Interviewer: The target is a sigma-70 family RNA polymerase sigma factor from Cyanophyceae.

Target sequence: MNITDRDSNPIDAEVLPLLLEARQYPPGHHKRKQCLSKIIRIIQKSKKLWYEHTPYYEDALQLTWLYFCQNICEEGTGKQFDPDRSSIITWLNQYLKWRLRDFQISKAQYHARFCFPISSTGANQACDAMANLAAPPDIPPILEVTRHWVETDPTGELRGLHILNRPDVNCQVLLLKRIFSDMQWDQISQEFDLPISTLSSFFQRRCMPVVKKFGEQQGFLDHKHP

Starting binder: MSAAERRYRRERREVKRLAQEALKASGDELERLLERMQEILVSSRDPYTENLLQVHRQIRVAFLYVRPDSRPSKKLLAYAIKKFIRLIDAIDAA

All structures and effects on binding are computed rather than measured, with designs compared by a model's score for the interface.

What happens when the binder's arginine 57 goes to alanine?

Designer: Arg57, on helix 3, lies against the target's Phe180 and forms a salt bridge with its Asp182. The edit is inferior by the score. Alanine only grazes the target and the binder shifts, probably because a methyl group replaces neither the packing nor the charge.

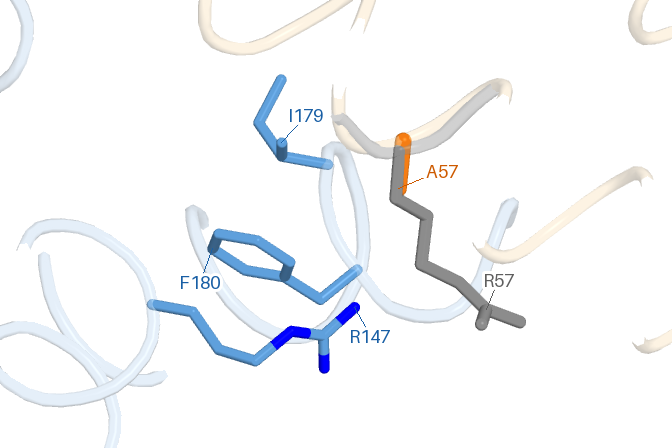
Arginine 57 to alanine, with the old side chain gray, the new one orange, and target residues Arg147, Ile179 and Phe180 blue. The close-ups each come from a single predicted structure, whose polar contacts are dashed; a bond that most other predictions lack is treated as absent in the text.

Interviewer: And serine 43 to glycine?

Designer: Ser43, on helix 2, has no lasting contact with the target. The score is about the same. The binder shifts, but glycine makes no contact either.

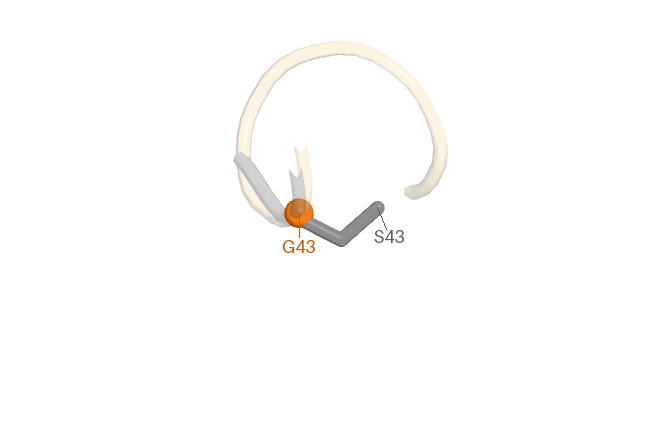
Serine 43 to glycine, with no target residue near enough to show.

Interviewer: What about glutamine 58 to glutamate?

Designer: Gln58, on helix 3, rests on the target's Leu143. This variant is superior by the score and becomes the working design. Glutamate keeps that contact, though near the target's like-charged Asp102. As the binder shifts, its Lys75 and Leu76 reach target Ile139, and its Arg67 hydrogen-bonds to the backbone of target Asp222. The benefit may therefore be indirect.

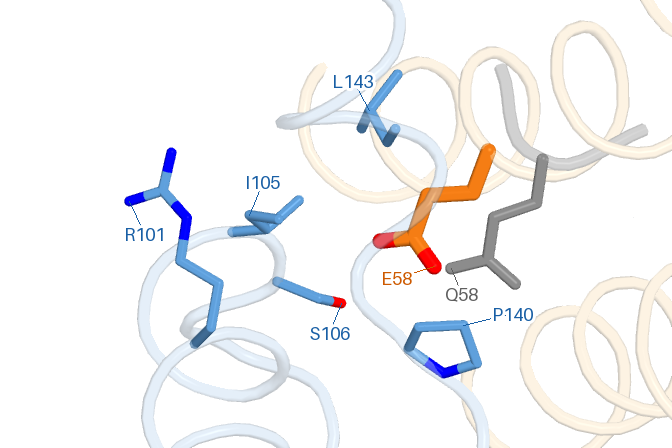
Glutamine 58 to glutamate, among target residues Arg101, Ile105, Ser106, Pro140 and Leu143.

Interviewer: How does tyrosine 65 to phenylalanine fare?

Designer: Tyr65, on helix 3, hydrogen-bonds to the target's Thr146 and nestles against its Val211, Gly215, Phe220 and Leu221. The result is level with the working design. Phenylalanine loses the hydrogen bond but keeps the packing and adds target Phe214, suggesting that the hydroxyl is dispensable.

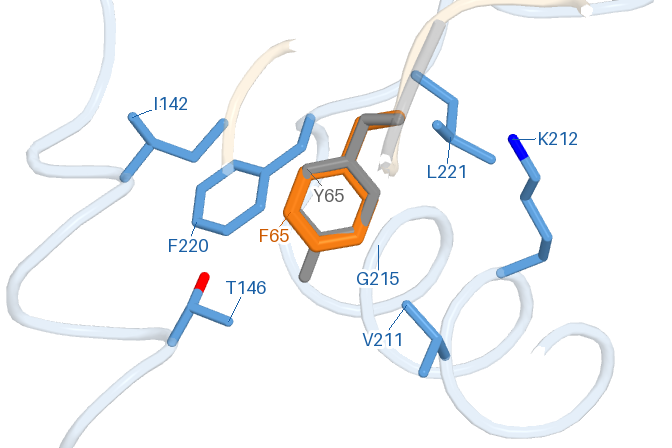
Tyrosine 65 to phenylalanine, with target residues including Thr146, Val211 and Phe220.

Interviewer: Alanine 90 to glutamate?

Designer: Ala90, on helix 4, just brushes the target's Gln109 and Arg113. The score hardly moves. Glutamate finds no steady partner, so its charge probably contributes little.

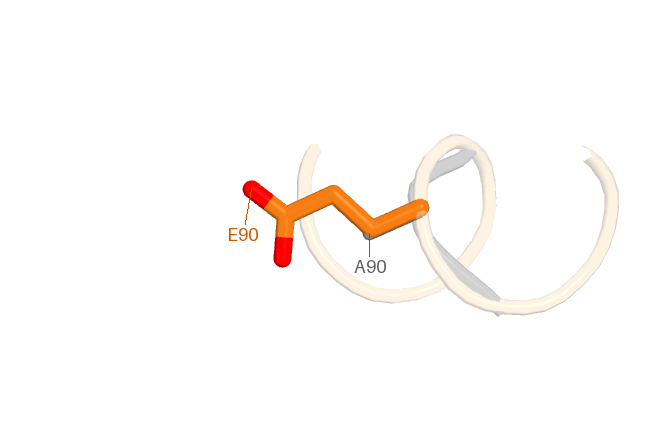
Alanine 90 to glutamate, with no target residue in range.

Interviewer: What if a round pairs arginine 57 to methionine with lysine 83 to arginine?

Designer: Arg57 makes a salt bridge to target Asp182, and Lys83, on helix 4, makes one to target Asp102. The pair scores much like the working design. Arg83 keeps its bridge, while Met57 lies against the target's Leu143 and Phe180. Methionine's packing may offset the lost charge as alanine's cannot, though neither edit is tested alone.

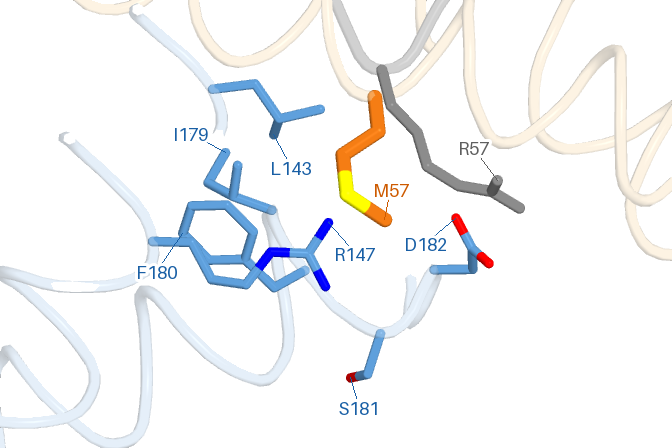
Arginine 57 to methionine, with target residues including Leu143, Phe180 and Asp182.

Interviewer: What does proline 72 to arginine do?

Designer: Pro72, near the start of helix 4, has no stable target contact. By the score, arginine is superior, and it joins Glu58 in the working design. It lies against target Phe220, and in the shifted complex the binder's Arg67 pairs with target Glu216 while its Ser70 meets target Leu221. The long side chain plausibly extends the interface along this target loop.

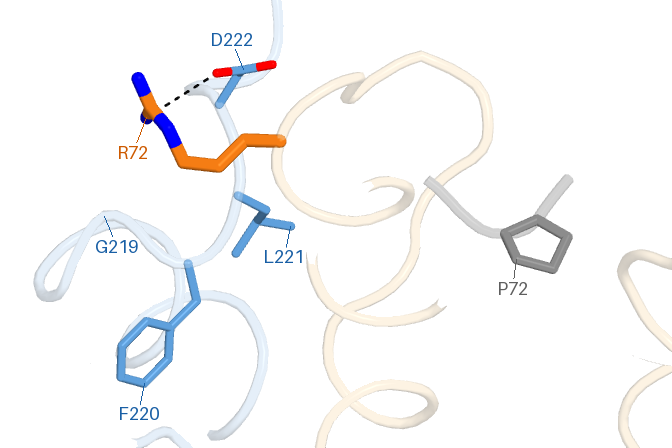
Proline 72 to arginine, beside target residues Gly219, Phe220, Leu221 and Asp222.

Interviewer: And isoleucine 91 to threonine?

Designer: Ile91 sits on helix 4, off the interface. The score is essentially unchanged. Threonine does not engage the target either, which probably explains why.

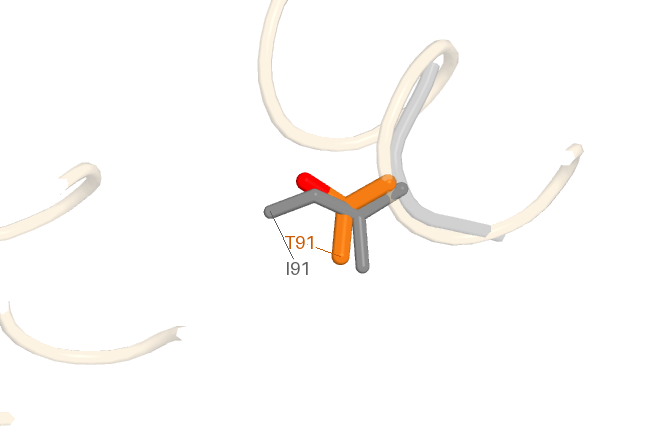
Isoleucine 91 to threonine, with no target residue close by.

Interviewer: How about tyrosine 48 to phenylalanine?

Designer: Tyr48, on helix 3, makes no persistent target contact. The two designs score about alike. The binder shifts and phenylalanine skims the target's Ser37, Ile40 and Cys69, apparently too lightly to matter.

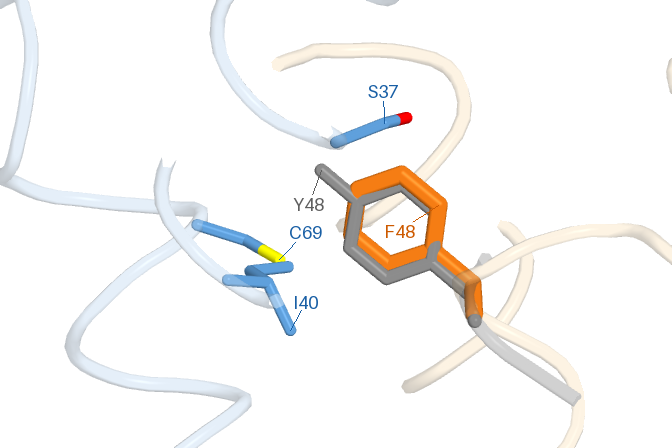
Tyrosine 48 to phenylalanine, near target residues Ser37, Ile40 and Cys69.

Interviewer: What comes of leucine 64 to valine together with valine 66 to glutamate?

Designer: Leu64, on helix 3, fits against the target's Ile179, Phe203, Met208 and Val211. Both it and Val66, in the following loop, hydrogen-bond through their backbones to target Lys212. This round is inferior by the score. Val64 reaches only Met208 and Val211 of that patch, Glu66 has no steady partner, and both hydrogen bonds disappear. The shorter valine may underfill the hydrophobic patch, but either edit could be responsible.

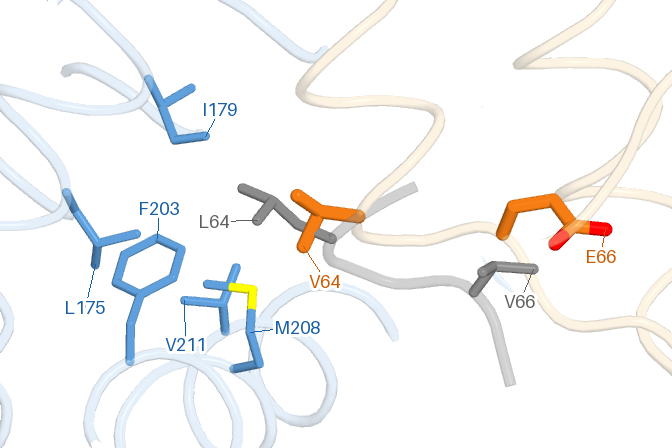
Leucine 64 to valine and valine 66 to glutamate, with target residues including Ile179, Phe203, Met208 and Val211.

Interviewer: And valine 66 to alanine with serine 70 to aspartate?

Designer: Val66 has that backbone bond to target Lys212. Ser70, in the same loop, touches target Leu221 and hydrogen-bonds to the backbone and side chain of target Asp222. The score stays about level. Both backbone bonds survive, although Asp70 loses the side-chain bond and faces a like charge. The backbone contacts may be what counts here.

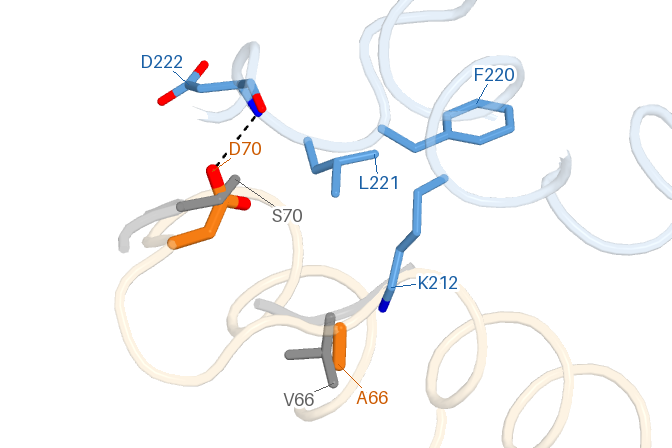
Valine 66 to alanine and serine 70 to aspartate, with target residues Lys212, Phe220, Leu221 and Asp222.

Interviewer: What about glutamate 58 to aspartate?

Designer: Glu58 now lies against the target's Ile142 and Leu143, near its Asp102. Aspartate proves inferior by the score. It keeps only Leu143, and the binder shifts, losing contacts with the target's Phe214, Leu221 and Asp222. Since the charge is the same, the shorter reach is the likely cause.

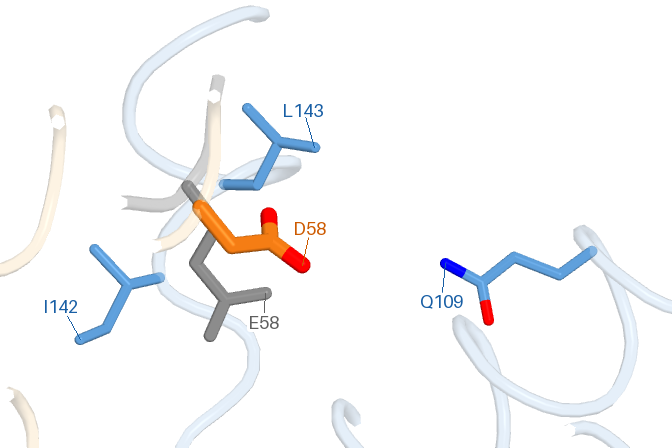
Glutamate 58 to aspartate, beside target residues Gln109, Ile142 and Leu143.

Interviewer: Glutamate 39 to serine?

Designer: Glu39, on helix 2, has only a glancing contact with target Gln184. There is no appreciable change in score. Serine's contact is just as faint, so this position seems peripheral.

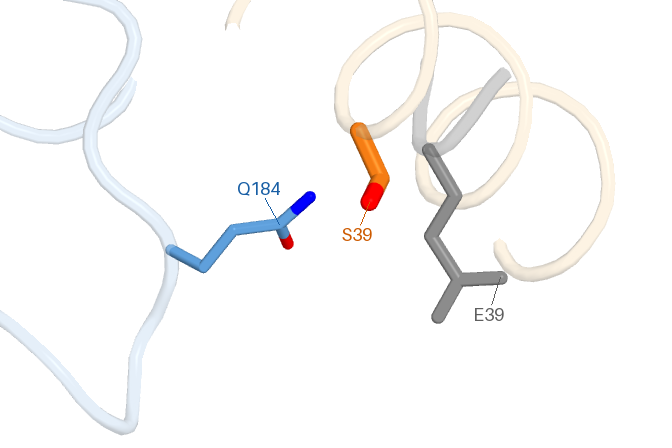
Glutamate 39 to serine, near target Gln184.

Interviewer: How does arginine 71 to lysine compare?

Designer: Arg71, on helix 4, hydrogen-bonds through its backbone to target Asp222. The scores are comparable. Lysine preserves both the positive charge and that bond, which presumably depends little on the side chain.

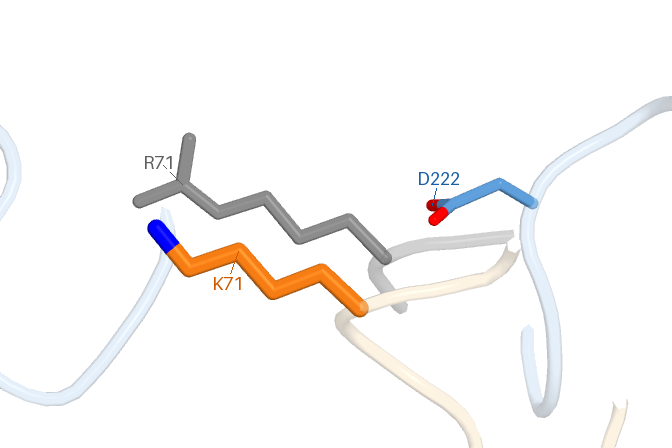
Arginine 71 to lysine, beside target Asp222.

Interviewer: What about glutamate 35 to aspartate plus glutamine 54 to glutamate?

Designer: Glu35, on helix 2, forms a salt bridge with target Arg178, and Gln54, on helix 3, touches target Ser106. Together the edits are superior by the score, and both enter the working design. Asp35 keeps the bridge and adds packing and a backbone hydrogen bond with target Gln184. Glu54 meets the target's Leu143 and pairs with its Arg147, despite its Glu144 nearby. These gains may outweigh a lost bridge between binder Arg60 and target Asp182, but neither edit can be credited alone.

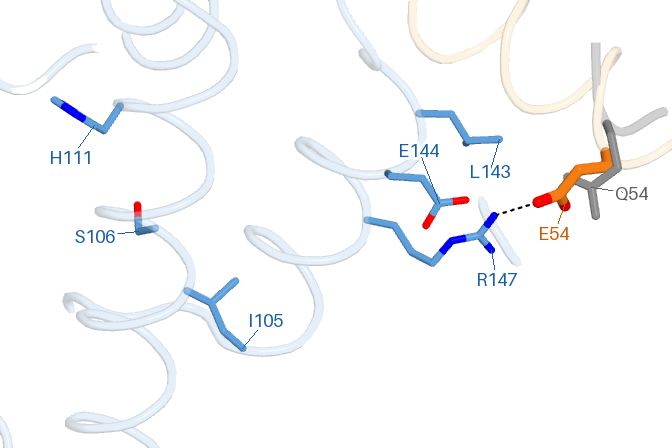
Glutamine 54 to glutamate, with target residues including Leu143, Glu144 and Arg147.

Interviewer: And tyrosine 65 to methionine?

Designer: Tyr65 still hydrogen-bonds to the target's Thr146 and sits against its Val211, Gly215 and Phe220. The score is much the same. Methionine gives up the bond but touches all of those, plus target Ile142 and Phe214. As with phenylalanine, a large hydrophobic side chain seems sufficient.

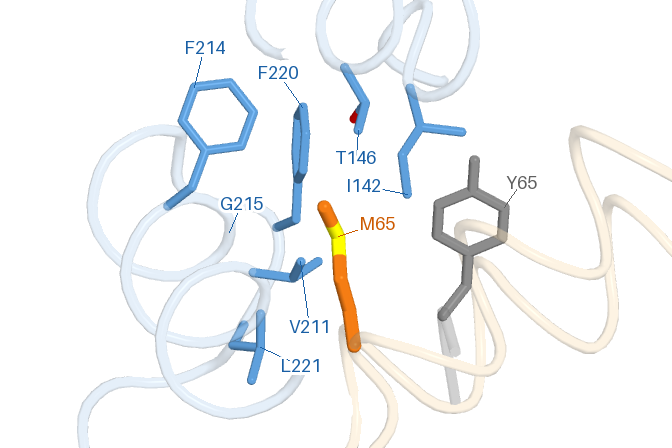
Tyrosine 65 to methionine, with target residues including Ile142, Thr146, Phe214 and Phe220.

Interviewer: Which design is best overall?

Designer: The one carrying glutamate 35 to aspartate, glutamine 54 to glutamate, glutamine 58 to glutamate and proline 72 to arginine. It is far superior to the start by the score, and its interface is predicted with confidence.

Its sequence: MSAAERRYRRERREVKRLAQEALKASGDELERLLDRMQEILVSSRDPYTENLLEVHREIRVAFLYVRPDSRRSKKLLAYAIKKFIRLIDAIDAA

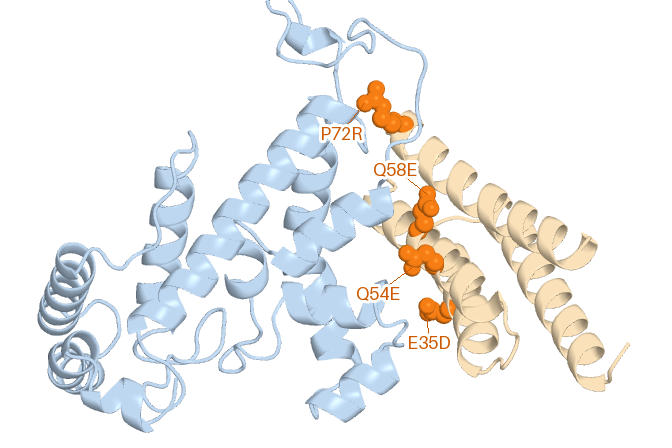
The whole final complex, with the target pale blue, the binder pale orange and side chains that differ from the start as orange spheres.

Interviewer: What does this target want from a binder?

Designer: The predictions favor a hydrophobic center on helix 3. The binder's Val61 covers target Ile142 and Phe180, its Leu64 fills the patch around target Phe203 and Met208, and its position 65 takes tyrosine, phenylalanine or methionine against target Val211 and Phe220.

Around that center, they favor long side chains: glutamate at 58 against target Ile142 and Leu143, arginine at 72 on target Phe220, and arginine at 57 for target Asp182, with methionine a possible alternative there. They also favor Asp35 and Glu54 together, facing the target's Arg178 and Arg147, and designs that retain the backbone hydrogen bonds to its Lys212 and Asp222.

They argue against shortening the binder's position 57 to alanine or 58 to aspartate, and against combining Val64 with Glu66. Edits that leave a residue with little or no target contact make little difference to predicted binding.